# Antibody replacements against a bacterial helix-turn-helix protein

Target, a bacterial helix-turn-helix protein: MNNDLEILGDNIRIERAKRKLTQEQLAEMCGSMSGQHLGKIEKGEIDIRTTTLFAILRALDCDLKDLIDLRGEKNGKS

Starting antibody Fv, with heavy and light chains each numbered sequentially: VH: QITLKESGPTLVKPTQTLTLTCTVSGFSLTKHSVHWIRQPPGKALEWLGVIYSDGDTDYNAAFMSRLTITKDNSKNQVVLTMNNMDPVDTATYYCARMSKRIAGFVYWGQGTLVTVSS VL: DIQMTQSPSSLSASVGDRVTITCKASQDIYALLAWYQQKPGKAPKLLIYDASKRATGVPDRFSGSGYGTDFTFTISSLQPEDIATYFCQQNFENPYTFGQGTKLEIK

In silico complex, binder last:
């Protein structure tokens, strides 16, 4: 089970909700993405392409670390 | 002017399949999603599902085993098909659309009452 | 699924009264809540979105507030034309869900 995808999905959902966007609205802002696809992403149910992630970042107007901070969890480790 | 209008049978017998058509005007089905929502008499609204601009769908899990939503973009029609109707499915059926700027169903059809009885 | 619990189920008030209706979500929905008015035999009409913003053409007497799980809808001075059933609805995630409604009557 990929916990990173669940963390990413949860944070996408949170950042979307903070911006008062429905799943349908965010998906439309991302372009070639359906609300069904976004719903699965938010649940951590699919492995997203990097280009999909970039579209989400642009639509939310946020940085990757706002959605997942792997360095904050393991910063300075071997 | 954006409009949606439901059409189809008003009386269906138990076990039959319901087919309803939502005819839209004033917007493109290639750019906007259309939702189906029903309301049993005197009860709360129930969201049934959505067909997105690209043709993908999402269904309420309570109905997904017997519910299909399709569309014909060139005819401005969205079609609800619900199998195995039961008297508890008696309701007014609406098609509706959100606005791109407003998180809420801004546009509704007038609704069509479907009665399921022998 | 996110359950929306609305209260009261019915309410009787006089013209000019302040009317308050509440809605509770079973989980945090942030501000993604809408309020609808439905008159007998008609489709619902959106009044409030984003918990507190009035839709176009909605009179100032209608307002909403809340964030997270607890939301309030207020009619500041009830008018005769406000006889209707009022519903909350969450827009946070599908399946979208509605409150059971509050039937408002005028004495």
């Amino acid at each position: 089970m990929n916990n990173d995808l669940e963390i990413l999905g949860d944070n996408i959902r949170i950042e979307r909700a903070k911006r008062k966007l429905t799943q349908e609205q965010l998906a439309e802002m991302c372009g070639s993405m359906s609300g069904q696809h976004l719903g699965k992403i938010e649940k951590g149910e699919i492995d997203i392409r990097t280009t999909t992630l970039f579209a989400i970042l642009r639509a939310l107007d946020c940085d990757l670390k706002d959605l997942i901070d792997l360095r904050g969890e393991k910063n300075g480790k071997s | 002017q954006i409009t949606l209008k439901e059409s189809g049978p008003t009386l269906v017998k138990p076990t039959q399949t319901l087919t309803l058509t939502c005819t839209v005007s004033g917007f493109s089905l290639t750019k906007h999603s259309v939702h189906w929502i029903r309301q049993p008499p005197g009860k709360a609204l129930e969201w049934l599902g959505v067909i997105y601009s690209d043709g993908d769908t999402d269904y309420n899990a309570a109905f997904m085993s017997r519910l299909t939503i399709t569309k014909d973009n060139s005819k401005n029609q969205v079609v609800l098909t619900m199998n195995n109707m039961d008297p508890v499915d008696t309701a007014t059926y609406y098609c509706a659309r959100m606005s791109k700027r407003i998180a809420g169903f801004v546009y509704w059809g007038q609704g069509t009452l479907v009665t399921v009885s022998s | 699924d996110i359950q929306m619990t609305q209260s009261p189920s019915s309410l009787s008030a006089s013209v000019g009264d302040r009317v308050t209706i509440t809605c509770k979500a079973s989980q945090d929905i942030y501000a993604l809540l809408a309020w609808y008015q439905q008159k007998p035999g008609k489709a619902p009409k959106l009044l409030i979105y984003d918990a507190s913003k009035r839709a176009t053409g909605v009179p100032d007497r209608f307002s909403g507030s809340g964030y997270g799980t607890d939301f309030t809808f207020t009619i500041s001075s009830l008018q005769p034309e406000d006889i209707a059933t009022y519903f909350c609805q969450q827009n946070f995630e599908n399946p979208y869900t509605f409150g059971q409604g509050t039937k408002l009557e005028i004495k």

All structures and changes in binding here come from computation, not from measurement.

## Light CDR3 and heavy CDR2

Problem: Is the light F92I mutant predicted to lose affinity for the target?

Solution: No, it gains predicted affinity and becomes the parent, the design on which new mutants are built. Like phenylalanine, isoleucine at this CDR3 position rests against target R13 and A17 and makes a backbone hydrogen bond to R16. The partners are unchanged, so the smaller, branched hydrophobic group may simply fit this helix better.

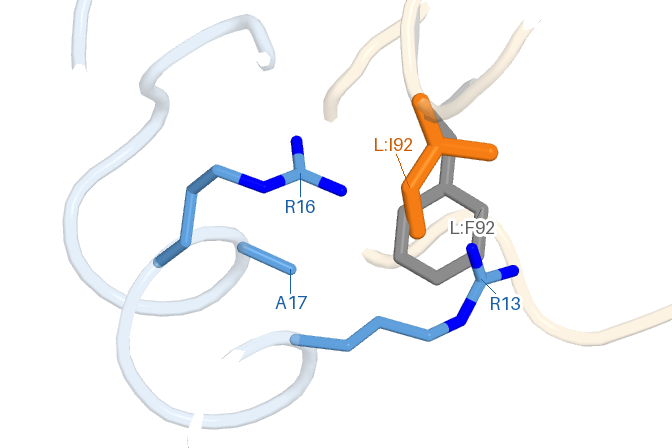
Light F92I is shown with the old side chain in gray, the new one in orange, and target R13, R16 and A17 in blue. Throughout, dashed lines are the polar contacts of just the one model drawn; the discussion ignores those that don't recur across predictions.

Problem: Do heavy Y52F and heavy I102R together compromise recognition of the target?

Solution: Yes, predicted recognition is severely compromised, and the parent stays. In the parent, heavy Y52 in CDR2 lies against target S34, G35 and Q36, while heavy I102 in CDR3 grazes target Q25. The mutant cannot be placed reliably on the target. The lost hydroxyl, the added charge or both could be responsible.

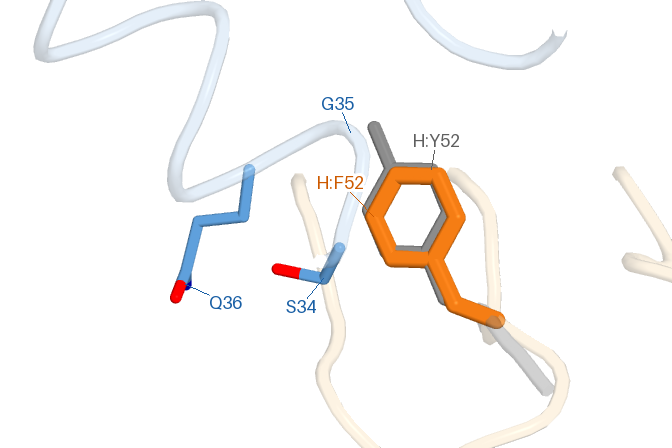
Heavy Y52F is overlaid on the parent complex beside target S34, G35 and Q36.

Problem: What is the verdict on heavy S53K?

Solution: It is predicted to be neutral and is not kept. Serine at this CDR2 position has no lasting contact with the target, whereas lysine forms a salt bridge with target E28. The cost of restraining a flexible side chain and stripping water from the charges may cancel the attraction.

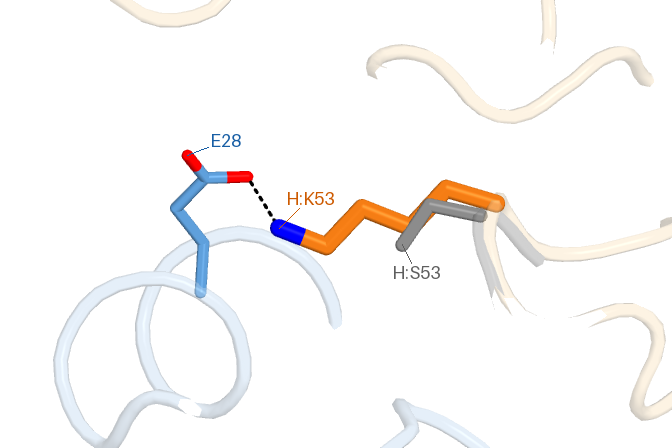
Heavy S53K appears with target E28.

Problem: Does the heavy D54N mutant lose affinity for the target?

Solution: No, its modelled affinity rises, and it becomes the parent. Both residues only brush target S34 from CDR2, so the contacts do not explain the gain. One possibility is that shedding a negative charge helps near a target surface that carries E24 and E28.

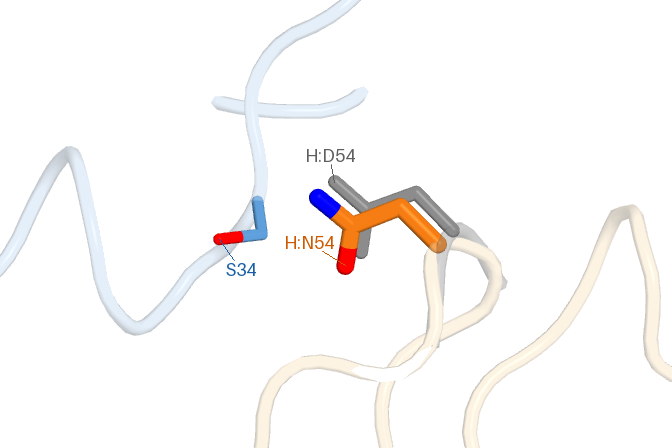
Heavy D54N is drawn beside target S34.

Problem: Does light N94D compromise recognition of the target?

Solution: No, computed recognition is essentially unaffected, and the parent is retained. The CDR3 asparagine hardly reaches target Q23. Aspartate makes a backbone hydrogen bond there, and it also leans on and hydrogen-bonds to target Q36. Elsewhere, heavy S33 gains a backbone hydrogen bond to target E28, heavy N54 bonds to the backbone of target G31, and heavy H35 trades its hydrogen bond to target E24 for simple packing. More contacts need not mean a better design.

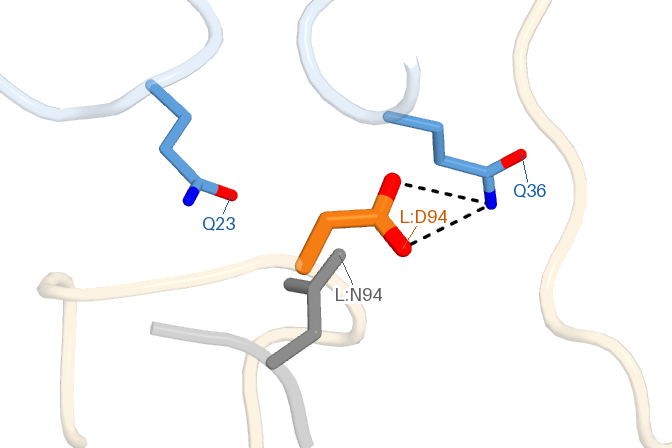
Light N94D appears with target Q23 and Q36.

## The CDR3 loops and light CDR1

Problem: What is the verdict on heavy I102H with light I92L?

Solution: The pair is predicted to be detrimental and is dropped. Histidine gives up the faint contact of heavy I102 with target Q25. Light L92 keeps the contacts with target R13 and R16 but no longer meets A17. Leucine's different branching may fit the helix less well, though the two replacements cannot be judged separately.

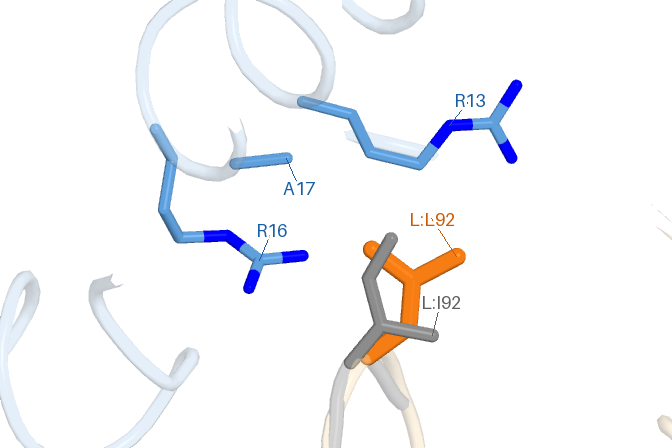
Light I92L is shown against target R13, R16 and A17.

Problem: Does the heavy K100S mutant lose affinity for the target?

Solution: Yes, predicted affinity falls, so lysine stays. Both residues make a backbone hydrogen bond from CDR3 to target Q25, which leaves the loss unexplained by direct contacts. Lysine's charge may offer a longer-range attraction to the target's glutamates.

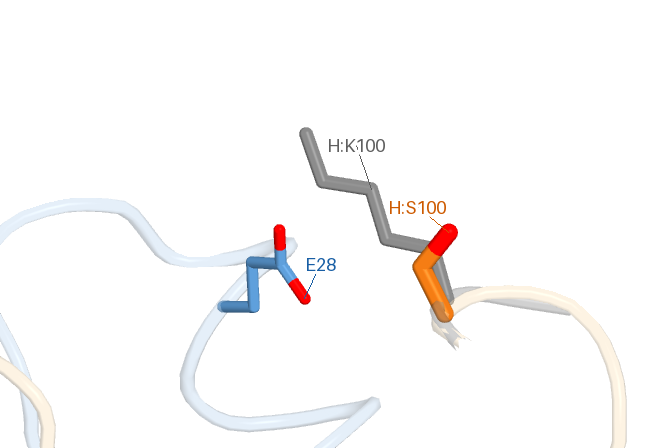
Heavy K100S is drawn with target E28.

Problem: Does light I92N compromise recognition of the target?

Solution: Yes, modelled recognition suffers greatly, and isoleucine is retained. The parent's side chain sits against target R13 and A17, but the mutant has no dependable bound arrangement. A polar amide is probably a poor partner for alanine's methyl group and the hydrocarbon stretch of arginine.

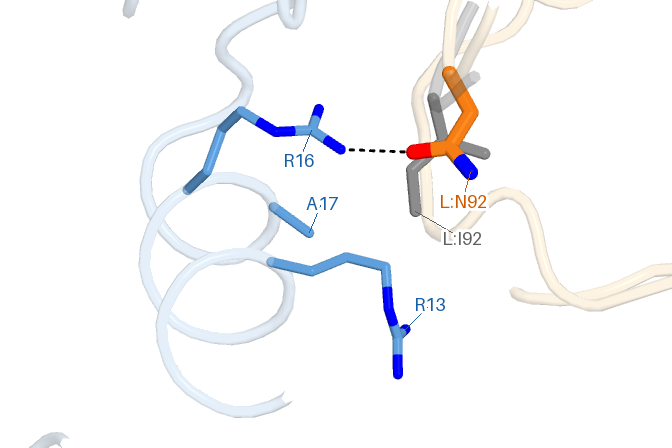
Light I92N appears with target R13, R16 and A17.

Problem: What is the verdict on light Y30F with light Y96K?

Solution: The pair is predicted to be beneficial, and both enter the parent. In CDR1, light F30 covers target I14, A17 and K18 just as tyrosine does. In CDR3, light Y96 skims target T22, while lysine finds no stable partner. The gain comes despite losing the hydrogen bond from heavy H35 to target E24 and the packing of heavy D58 and M98 against target Q36 and T22, respectively. Phenylalanine may suit the largely nonpolar patch, or lysine the target's acidic residues, but neither is tested alone.

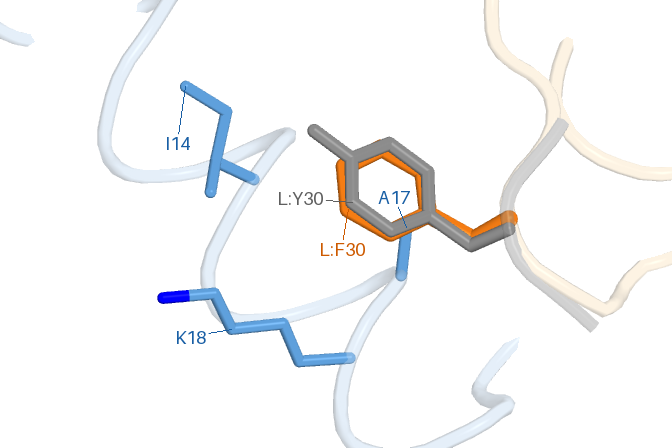
Light Y30F is shown against target I14, A17 and K18.

Problem: In this new parent, does the heavy K100S mutant lose affinity?

Solution: Yes, the predicted loss is now large, and lysine again stays. In this parent, heavy K100 lies along target E28 and forms a salt bridge with it. Serine keeps only the backbone hydrogen bond to target Q25. Losing the ion pair plausibly explains why the same replacement costs more here.

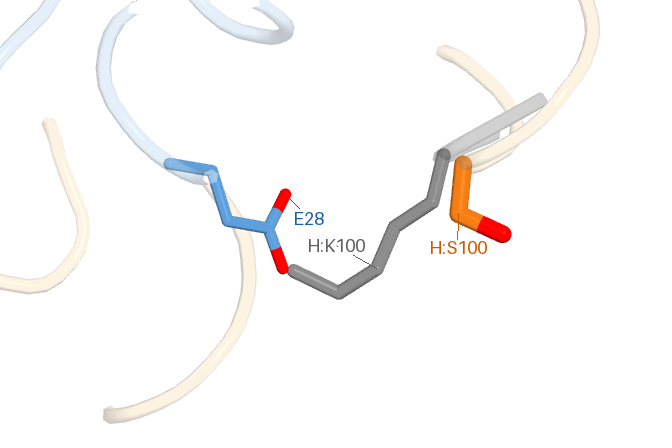
Heavy K100S is shown beside target E28.

## Contacts with the target helices and the S34 loop

Problem: Does heavy S33K compromise recognition of the target?

Solution: Yes, recognition is predicted to be badly compromised, and the mutant is discarded. Heavy S33 in CDR1 hydrogen-bonds to target E24, whereas lysine yields no trustworthy model of the complex. Although its charge complements glutamate, there may be too little room for so long a side chain.

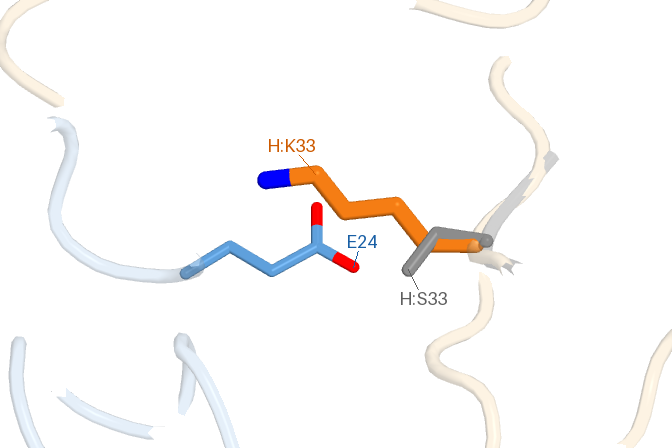
Heavy S33K is superimposed on the parent complex near target E24.

Problem: What is the verdict on light I92T?

Solution: It is computed to be strongly detrimental, so the parent stands. The mutant's position on the target is uncertain. Threonine branches like isoleucine but is smaller and polar, which suggests that target R13 and A17 need hydrophobic bulk and that branching alone is insufficient.

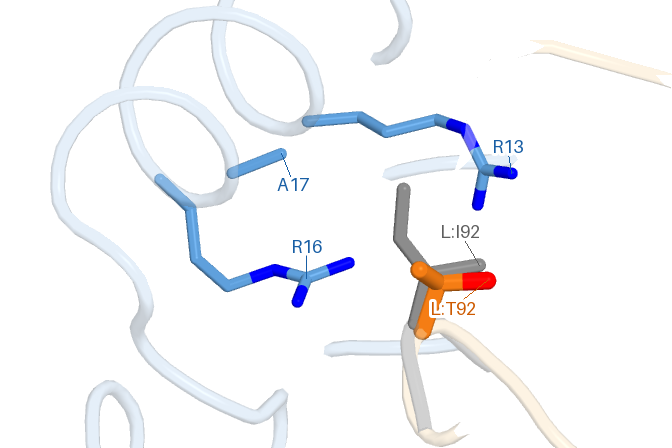
Light I92T is overlaid on the parent complex with target R13, R16 and A17.

Problem: Does the mutant with heavy S33D and heavy Y52L lose affinity?

Solution: Yes, predicted affinity drops sharply, and neither replacement is kept. Aspartate loses serine's hydrogen bond to target E24 and may repel that glutamate. Leucine only grazes target S34 and G35, where tyrosine spans E24, S34, G35 and Q36. Heavy D56 also loses its hydrogen bond to target S34 and its contact with Q36. A new salt bridge from light K96 to target E24 does not make up the difference.

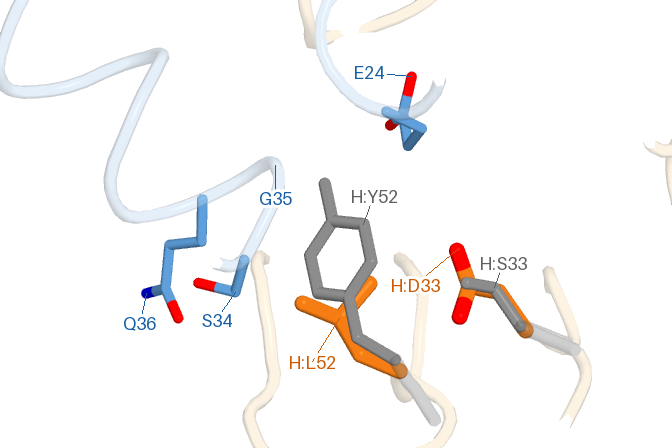
Heavy Y52L and S33D appear with target E24, S34, G35 and Q36.

Problem: Does heavy K100R compromise recognition of the target?

Solution: Yes, computed recognition is far poorer, and lysine is retained. Arginine preserves the backbone hydrogen bond to target Q25 as well as the packing and salt bridge with E28. Only the contact between heavy D56 and target Q36 disappears, which hardly explains so large an effect. Positive charge alone appears not to be enough.

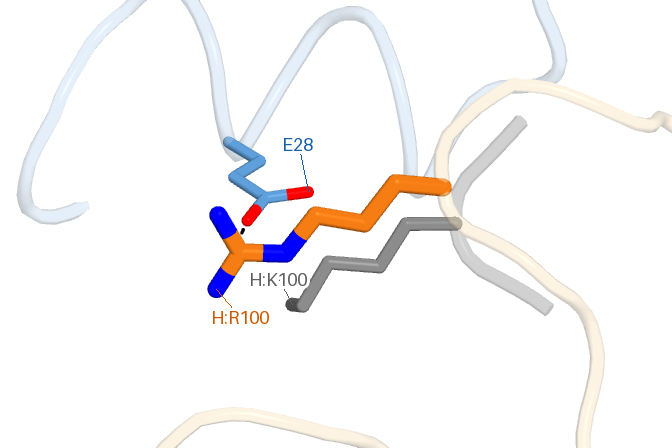
Heavy K100R is drawn beside target E28.

Problem: What is the verdict on heavy D56Y with heavy K100V?

Solution: The pair is predicted to be highly detrimental and is set aside. In CDR2, tyrosine touches target S34 and H37 but lacks aspartate's hydrogen bond to S34 and contact with Q36. Valine loses target E28 and scarcely reaches Q25. Light F30 and A31 also part from target K18 and K20, respectively. The lost polar contacts may outweigh new ones from heavy H35 to target E24 and from heavy Y52 and D58 to target Q36.

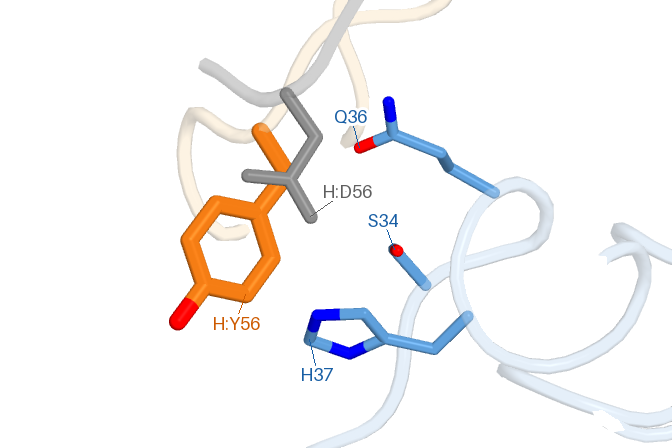
Heavy D56Y is shown with target S34, Q36 and H37.

Problem: Does the mutant with heavy I102W and light L32W lose affinity?

Solution: Yes, a large loss is expected, and the parent is unchanged. Light L32 in CDR1 nestles against target A17, K20 and L21, while heavy I102 just reaches target Q25. With both tryptophans, no reliable complex emerges. Crowding by either large ring is a plausible cause.

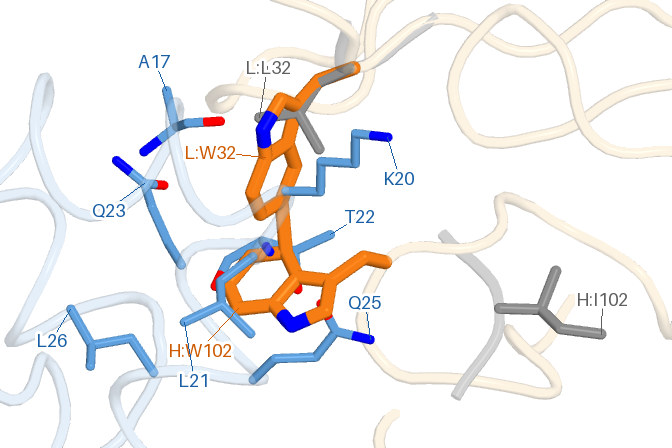
Light L32W and heavy I102W are overlaid on the parent complex among target residues including A17, K20, L21 and Q25.

Problem: Do heavy S33Y and heavy N54D together compromise recognition?

Solution: Yes, predicted recognition is weaker, and both are dropped. Tyrosine rests on target E24 without serine's hydrogen bond, while heavy position 54 remains marginal to target S34. Heavy Y52 and D56 lose packing against target E24 and S34, respectively, although light K96 gains a salt bridge to target E24. Because heavy N54D reverses an earlier gain, tyrosine cannot be assigned the blame.

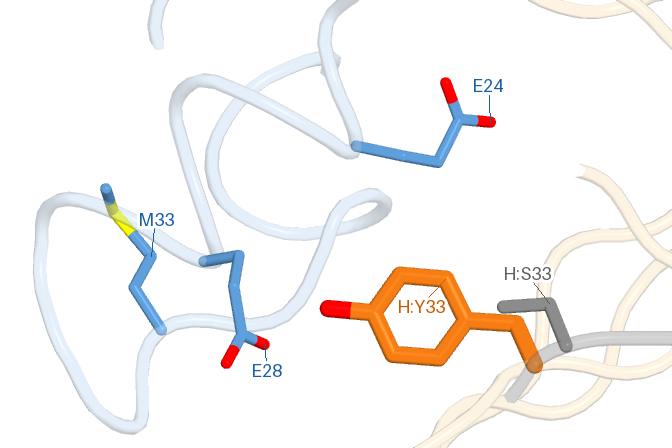
Heavy S33Y appears with target E24, E28 and M33.

Problem: What is the verdict on heavy T57I with heavy R101T?

Solution: The pair is predicted to be beneficial and is carried forward. Heavy position 57 in CDR2 keeps its backbone hydrogen bond to target Q36, and heavy position 101 in CDR3 still only brushes target Q25. Heavy D58 regains its packing against target Q36. The loop may settle more favorably, but neither replacement can be credited alone.

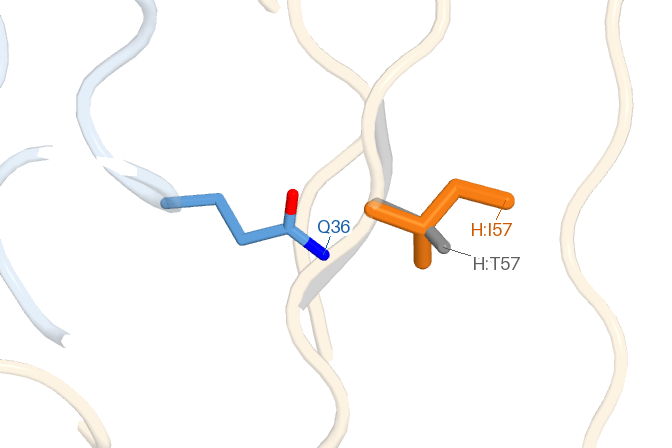
Heavy T57I is drawn beside target Q36.

## The whole interface

The best design carries heavy D54N, T57I and R101T with light Y30F, F92I and Y96K. It is predicted to bind far better than the start, and its interface is modelled with confidence.

Its sequence is: VH: QITLKESGPTLVKPTQTLTLTCTVSGFSLTKHSVHWIRQPPGKALEWLGVIYSNGDIDYNAAFMSRLTITKDNSKNQVVLTMNNMDPVDTATYYCARMSKTIAGFVYWGQGTLVTVSS VL: DIQMTQSPSSLSASVGDRVTITCKASQDIFALLAWYQQKPGKAPKLLIYDASKRATGVPDRFSGSGYGTDFTFTISSLQPEDIATYFCQQNIENPKTFGQGTKLEIK

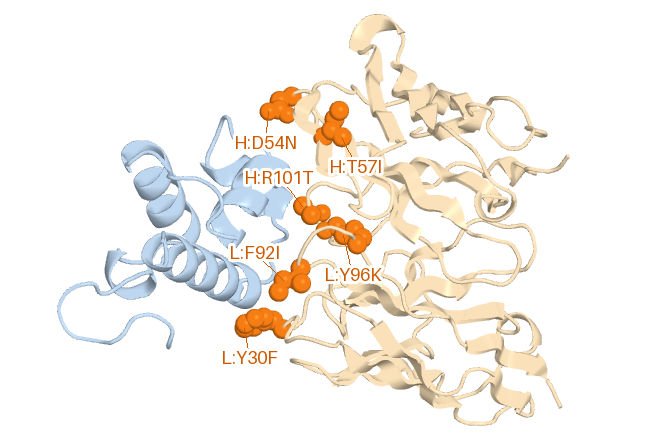
The whole complex shows the target in pale blue and the binder in pale orange, with side chains that differ from the start as orange spheres.

Along target R13 to L21, the predictions favor hydrophobic side chains: isoleucine at light 92, with an aromatic ring at light 30 and leucine at light 32 in the best design. Beside them, light E93 forms a salt bridge with target R13, and light D50 and N91 meet target K20 and T22, respectively, though these three positions are never varied.

At target E24 and E28, they favor particular polar partners: a small hydrogen-bonding serine at heavy 33 and lysine at heavy 100. Around target S34 to Q36, they favor neutral asparagine over aspartate at heavy 54. They also support keeping the ring of heavy Y52 and the hydrogen bond of heavy D56, although that evidence comes from paired replacements.

The predictions argue against polar residues at light 92, lysine at heavy 33, serine or even arginine at heavy 100, and tryptophans together at light 32 and heavy 102. Across this surface, a side chain's fit appears to matter more than simply adding a salt bridge or hydrogen bond.